Designing a minibinder for a Mucilaginibacter DUF4352 domain-containing protein

Target sequence: MKASFLITLLAACLLACNSPQNATTTPDEVNGPPFQKISFKGGLKGIKCTHMADKYDEWRGQYKVQAMIVHTGHRRYKYMQLNASYLNASGKEVAQSVGGPGYELMPGDSALIETGWLFTSKDSLPNKVVLTVSNF

Starting binder: RREDYDSPFIRGATYIGEDGPYLLYRKRDGDRSYLRVYDPDEDGASIIPVPYDASDDEVADSFRAMRARFQ

Computed backbone of the complex, before any changes:
């Protein structure tokens, strides 16, 4: 069940490894799954997420999340939206953000979608991020 | 003016001002109130809870002060 995310991420690291053998530089296989802080709960039929990452933009003071969204279904979603919910240590939502691909994501296509919580202190980053998708 | 943007991220929200590239909108939902910080270049928004009874000017000024900390 959840093992498919972990196995897929680990397998992608192993399968995509062009680097020789420097074990200390293998990006994700030692540090565990990148999904522990960020989870994808879906929300639209046929819409999957194959990769999630975060970054902190110190210049803008913005905590950002990225998701590779893949349309494996058949439905047309004209106004697809990625929603992020940012939770603190108590599990309370302290902010939200939304973003989209800016175009209709057709069946068979994928898009890297980024959204972010503006002006977040580096010392006050969220403890958990929950991603969903919706269509308007 | 700025209300001419047609984006689902600001639909149903009221324009209350701007600061640099960011357009500021407010949306009340039941007994909750949110500032939507819309970035038209990225077509995305941050949604920040704000006090229900704060005036629109207080909300916008609070965002401007917060953004100024990072410049």
């Amino acid at each position: 069940m959840k093992a498919s995310f972990l196995i897929t991420l680990l397998a992608a690291c192993l399968l995509a490894c062009n680097s020789p053998q420097n074990a200390t530089t293998t990006p994700d296989e030692v540090n565990g799954p990148p999904f522990q802080k960020i989870s994808f709960k879906g929300g639209l039929k046929g819409i999957k997420c194959t990769h999630m990452a975060d970054k902190y933009d110190e210049w803008r003071g913005q905590y950002k999340v990225q998701a590779m969204i893949v349309h494996t279904g058949h439905r047309r979603y004209k106004y697809m939206q990625l929603n992020a919910s940012y939770l603190n240590a108590s599990g309370k939502e302290v902010a939200q953000s939304v973003g989209g691909p800016g175009y209709e994501l057709m069946p068979g296509d994928s898009a890297l979608i980024e959204t972010g919580w503006l002006f977040t202190s580096k010392d006050s980053l969220p403890n958990k991020v929950v991603l969903t998708v919706s269509n308007f | 003016r700025r209300e001419d943007y047609d984006s689902p991220f600001i639909r149903g929200a009221t324009y209350i001002g701007e600061d640099g590239p960011y357009l500021l909108y407010r949306k009340r939902d039941g007994d909750r109130s949110y500032l939507r910080v819309y970035d038209p270049d990225e077509d995305g928004a941050s949604i920040i809870p704000v006090p229900y009874d704060a005036s629109d000017d207080e909300v916008a000024d609070s965002f401007r002060a917060m953004r100024a900390r990072f410049q």

All structures and binding outcomes here are predictions from modelled complexes, not measurements.

Q: In the starting binder, Y22 rests against target F119. S46 hydrogen-bonds to the target's G116 backbone and touches L118, while I47 pairs backbones with target Q96 and lies against Q96 and V98. Is the predicted effect of Y22→L, S46→A and I47→S on affinity positive, negative, or null?

A: Negative, and the variant cannot be placed reliably. Losing an aromatic ring, a hydroxyl and a hydrophobic side chain together may weaken several contacts.

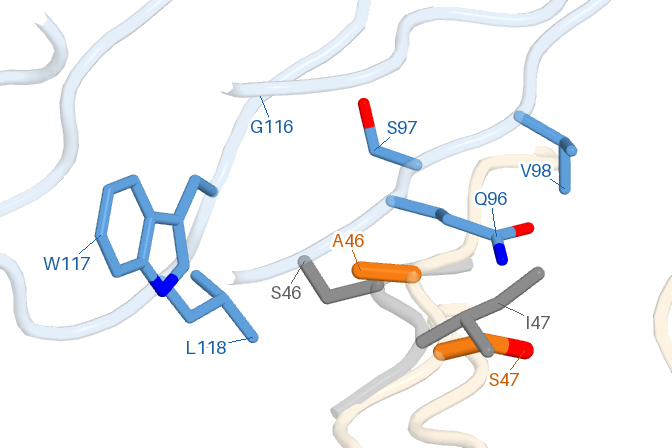
S46→A and I47→S near target Q96, V98, G116 and L118, with old side chains gray, new ones orange and target residues blue. The close-ups each come from a single predicted structure, whose polar contacts are dashed; a bond that most other predictions lack is treated as absent in the text.

Q: Binder P49 shares a strand with S46 and I47 and grazes target V94 and A95. If S46→A, I47→L and P49→T were made, would predicted binding suffer?

A: Yes, it would, and the pose is uncertain. Leucine stays hydrophobic but branches differently, and alanine has no hydroxyl to offer, so the strand may fit less well.

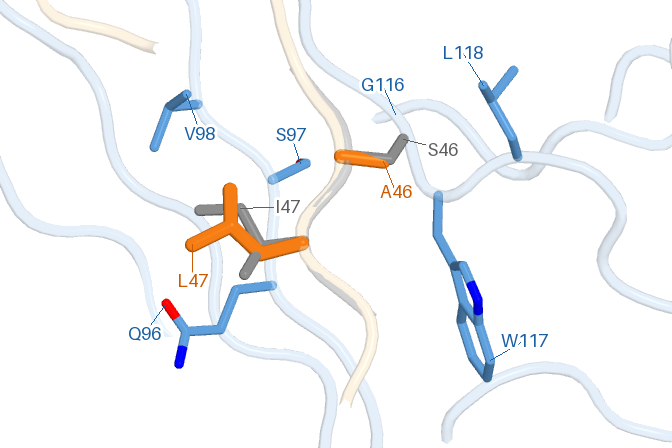
S46→A and I47→L beside target Q96, V98 and G116 to L118.

Q: On that strand, G44 skims target V98 and G99, and A45 pairs backbones with V98. Does combining G44→F and A45→K with I47→L sacrifice predicted binding strength?

A: Yes, strength is sacrificed, and no dependable complex emerges. Two long or bulky side chains replacing tiny ones might crowd the paired strands.

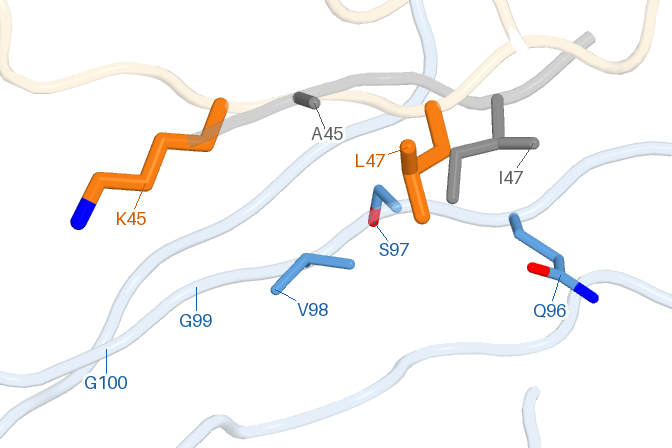
A45→K and I47→L along target Q96 to G100.

Q: Binder D39 brushes target R60, and F70 lies against target G61 and F119. Is the modelled effect of D39→A, F70→Y and the strand change A45→D positive, negative, or null?

A: Negative, again without a trustworthy pose. Aspartate is a poor strand former and could unsettle the pairing at position 45, but the trial does not isolate it.

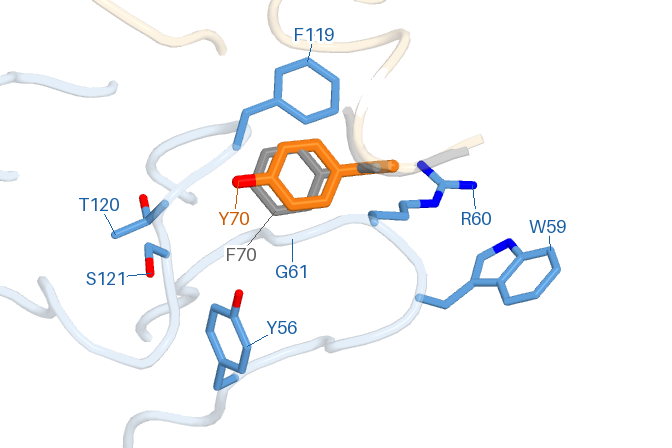
F70→Y near target R60, G61 and F119.

Q: Binder E42, in a loop, also grazes target R60. If E42→A were made with I47→M and F70→M, at the target's V98 and F119 contacts, would predicted binding suffer?

A: Yes, binding would suffer, and the binder's placement is doubtful. Flexible methionines may hold these contacts less firmly than a branched chain and a ring.

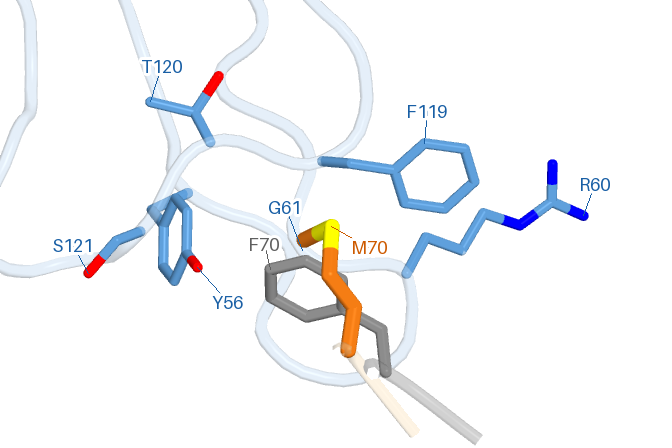
F70→M beside target G61 and F119.

Q: R67, on the binder's helix, leans on target F119. Does R67→Y, with the strand changes I47→V and P49→L, sacrifice computed binding strength?

A: Yes, strength falls. Valine suits strands but offers target V98 less surface; without a reliable pose, that explanation is tentative.

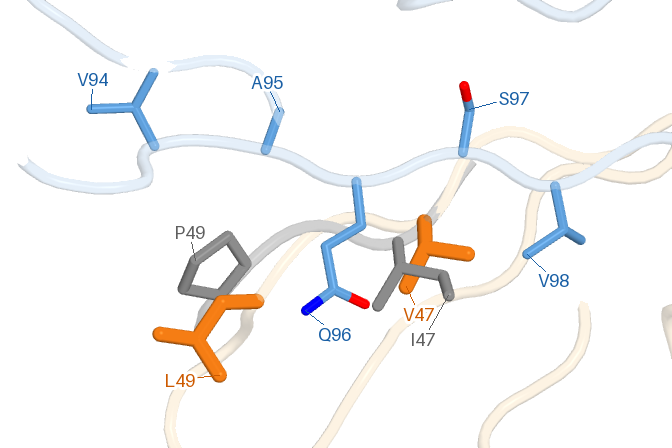
I47→V and P49→L facing target V94 to V98.

Q: Binder F63, like Y22, presses against target F119. Is the predicted effect of Y22→D, F63→I and I47→V positive, negative, or null?

A: Strongly negative, with no credible pose. Removing two rings around target F119 and putting a charge there probably spoils a hydrophobic cluster.

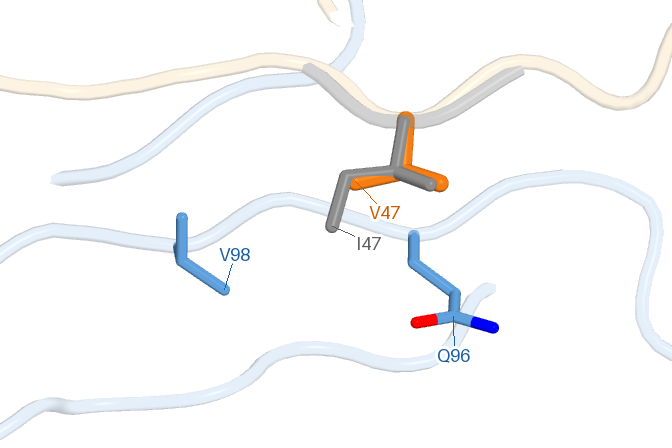
I47→V opposite target Q96 and V98.

Q: F9, in a binder loop, covers target Q81, V98 and G99. If F9→W joined Y22→M and I47→N, at the target's F119 and V98 contacts, would modelled binding suffer?

A: Yes, it would, and the complex is poorly defined, so the start remains the current lead. Tryptophan may be too bulky, or asparagine too polar beside target V98.

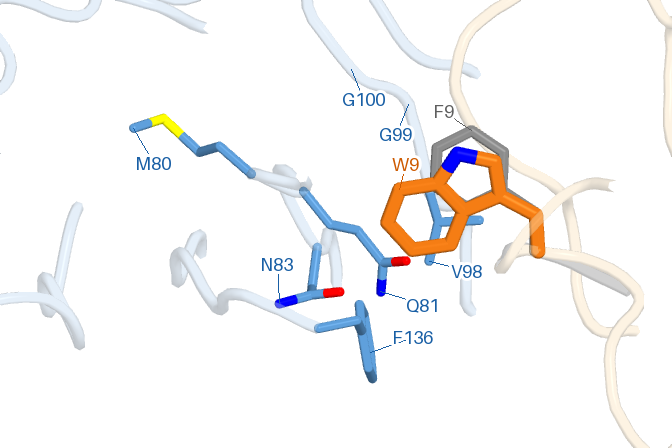
F9→W near target Q81, V98, G99 and F136.

Q: Binder R11 makes glancing contact with target F136. Does R11→K, with F9→R at the target's Q81 patch and R67→A at its F119, sacrifice predicted binding strength?

A: No, strength improves greatly, and all three changes enter the current lead. The pose shifts. R9 keeps the old ring's contacts and hydrogen-bonds to target Q81, K11 has no lasting partner, and A67 still meets target F119. Binder M66 leaves F119, while Q71 gains a backbone hydrogen bond with target W59. Arginine's long stem and polar tip plausibly suit this partly polar patch, though the changes share the credit.

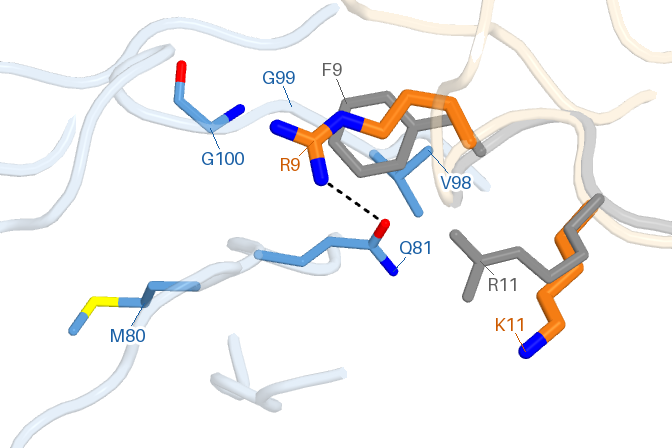
F9→R and R11→K, with target Q81, V98 and G99.

Q: In the current lead, Y38 has no lasting target contact, E42 brushes target K64, and A67 meets target F119. Is the computed effect of Y38→F, E42→R and A67→R positive, negative, or null?

A: Negative. F38 stays out of contact, while R67 and M66 lie against target F119. R42 forms a salt bridge with target E114 but approaches the target's positive K64, and repulsion may cancel the gain.

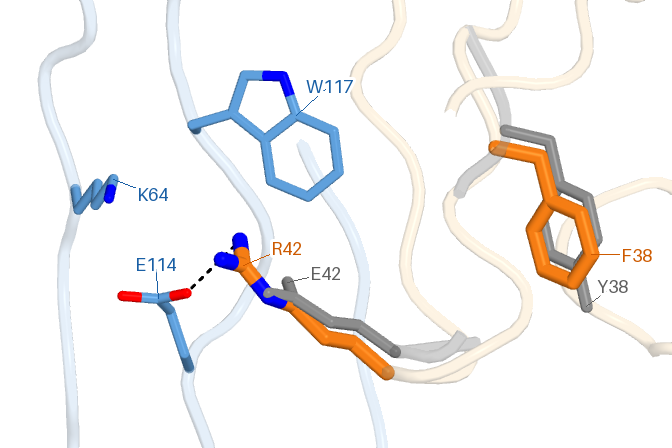
E42→R and Y38→F, with target K64, E114 and W117.

Q: Binder R9 hydrogen-bonds to target Q81, K11 is free of steady contact, and G44 skims target V98 and G99. If R9→Y, K11→R and G44→N were made, would predicted binding suffer?

A: No, it would hold about steady, and the current lead stays. In a shifted pose, Y9 hydrogen-bonds to the target backbone at G99 and G100, N44 does so at E114 and T115, and R11 grazes target F136. Binder Y22 and S46 move from target L118 to W117, and M66 replaces A67 against target F119. The new bonds may only offset what is lost, including the bond to Q81.

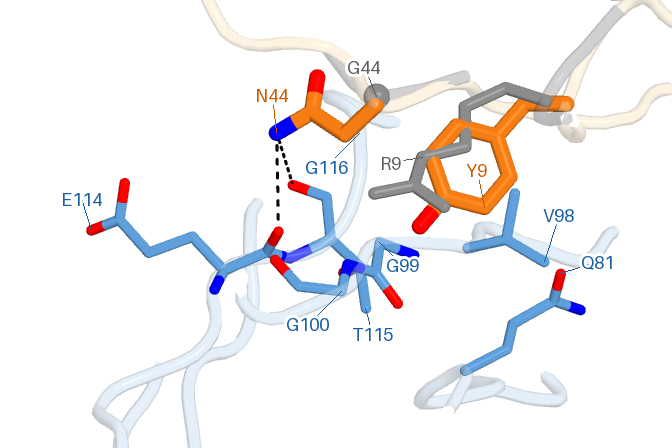
R9→Y and G44→N among target Q81, G99, G100, E114 and T115.

Q: Binder E58 forms a salt bridge with target K2, S62 touches target L6, and F70 spans target R60, G61 and F119. Does making E58→Q, S62→A and F70→L sacrifice modelled binding strength?

A: Yes, a great deal. Neutral Q58 loses the salt bridge, A62 only brushes the target, and L70 keeps just target F119. Binder Y22 leaves F119 and Q71 loses its bond to target W59. Despite a few new contacts elsewhere, the lost charge pair and smaller side chain at 70 probably loosen the helix.

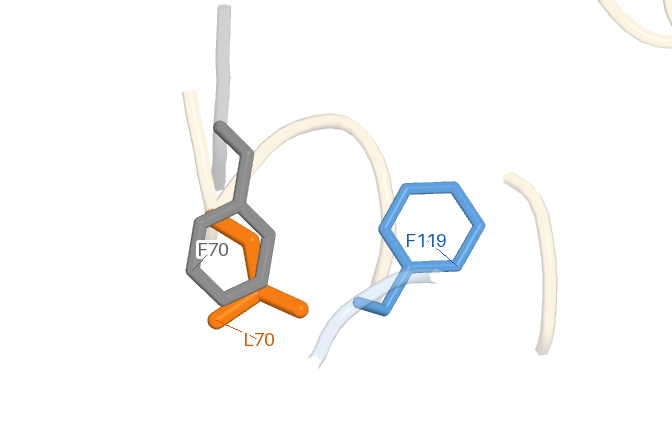
F70→L next to target F119.

Q: Binder Y22 now hydrogen-bonds to target Q62 and lies against L118 and F119. I47 still pairs with target Q96, and A65 touches target A3. Is the predicted effect of Y22→A, I47→M and A65→V positive, negative, or null?

A: Strongly negative. M47 preserves the strand contacts, but V65 has no steady partner and A22 touches only target W117. Losing tyrosine's ring and hydroxyl is a plausible cause, though not an isolated one.

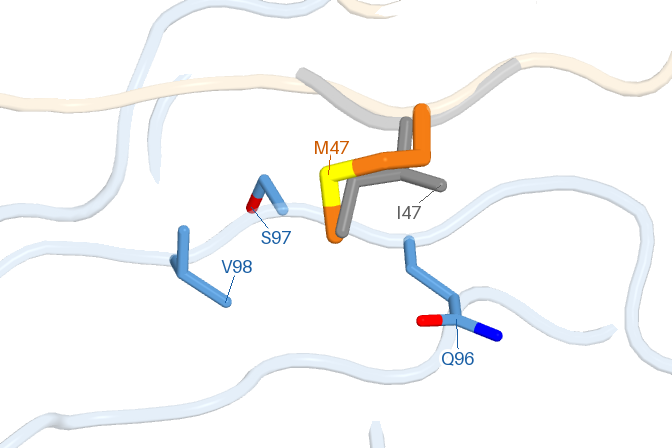
I47→M against target Q96 to V98.

Q: Binder D43 skims target G99 and G100, and M66 touches target I7. If D43→E and M66→A were made with R9→I, at the target's Q81 patch, would computed binding suffer?

A: Yes, severely. E43 gains a backbone bond with target G100, but I9 retains only target V98, A66 scarcely reaches target F119, and binder Q71 leaves target W59. Isoleucine seems too short for the patch that phenylalanine, arginine and tyrosine all cover.

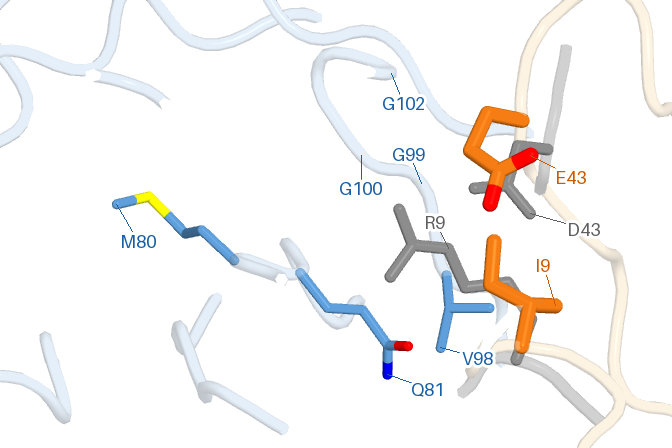
R9→I and D43→E near target Q81, V98, G100 and G102.

Q: Binder R9 bonds to target Q81, G44 grazes target V98 and G99, and A67 meets target F119. Does making R9→Y, G44→N and A67→R sacrifice predicted binding strength?

A: No, strength improves, and this becomes the current lead. Y9 and N44 again hydrogen-bond to the target backbone. As the pose shifts, binder Y22 and S46 turn to target W117; R67 and V37 meet target F119, while F70 leaves it. The earlier trial with Y9 and N44 differs only at positions 11 and 67, so K11, R67 or both appear to help here. Arginine's longer stem may cover F119 better, although it accompanied a loss in another combination.

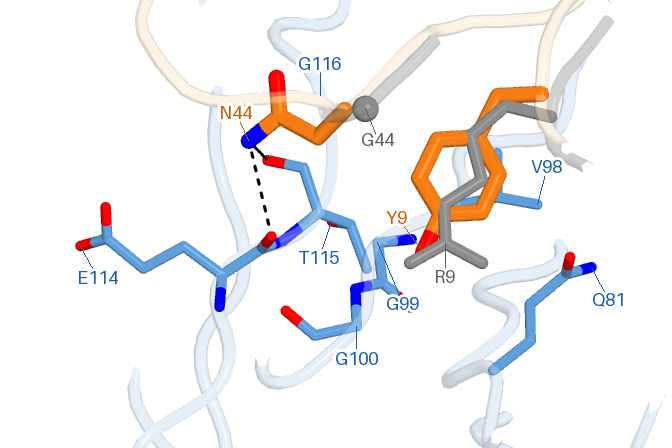
R9→Y and G44→N beside target Q81, V98 to G100 and E114 to G116.

Q: Binder P49 grazes target V94 and A95, A54 has no steady partner, and M66 now rests on target F119. Is the modelled effect of P49→L, A54→V and M66→F positive, negative, or null?

A: Strongly negative. V54 reaches target M1 and L6, and F66 touches target L14, F119 and T120, but L49 loses contact and binder Q71 releases target W59. The extra bulk may displace the helix's end.

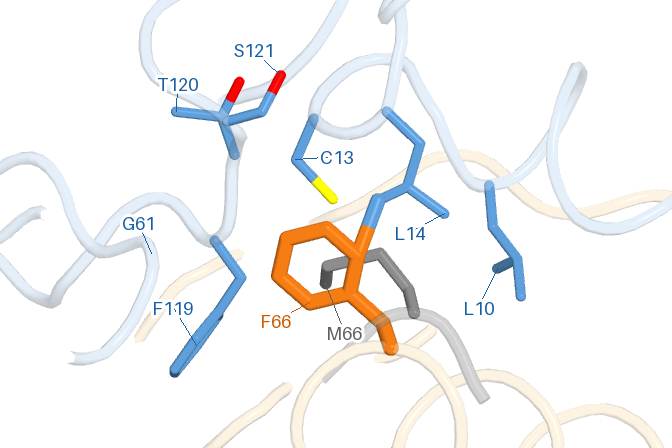
M66→F among target L14, F119 and T120.

The best design carries F9→Y, R11→K and G44→N, with R67 restored. Its interface is confidently modelled, and it is predicted to bind far better than the start.

Final binder: RREDYDSPYIKGATYIGEDGPYLLYRKRDGDRSYLRVYDPDEDNASIIPVPYDASDDEVADSFRAMRARFQ

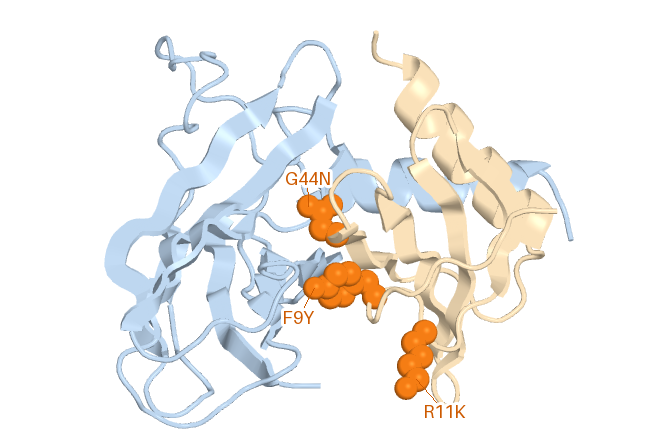
The final complex, target pale blue and binder pale orange, with side chains that differ from the start as orange spheres.

The predictions favor a binder strand paired with target Q96 and V98 through A45 and a hydrophobic I47, with small polar N44 and S46 bonding to the target backbone at E114, T115 and W117. Position 9 appears to need reach and a hydrogen-bond donor, as tyrosine or arginine provides, beside target Q81 and G99.

They also favor surrounding target F119 with rings at binder positions 22 and 63 and the aliphatic parts of V37, M66 and R67, while F70 and Q71 hold the target's W59 to G61 stretch. Although these changes were only tried in combination, the predictions argue against removing the rings at 22, 63 or 70, shortening position 9, putting a charge at 45, or placing alanine or phenylalanine at 66.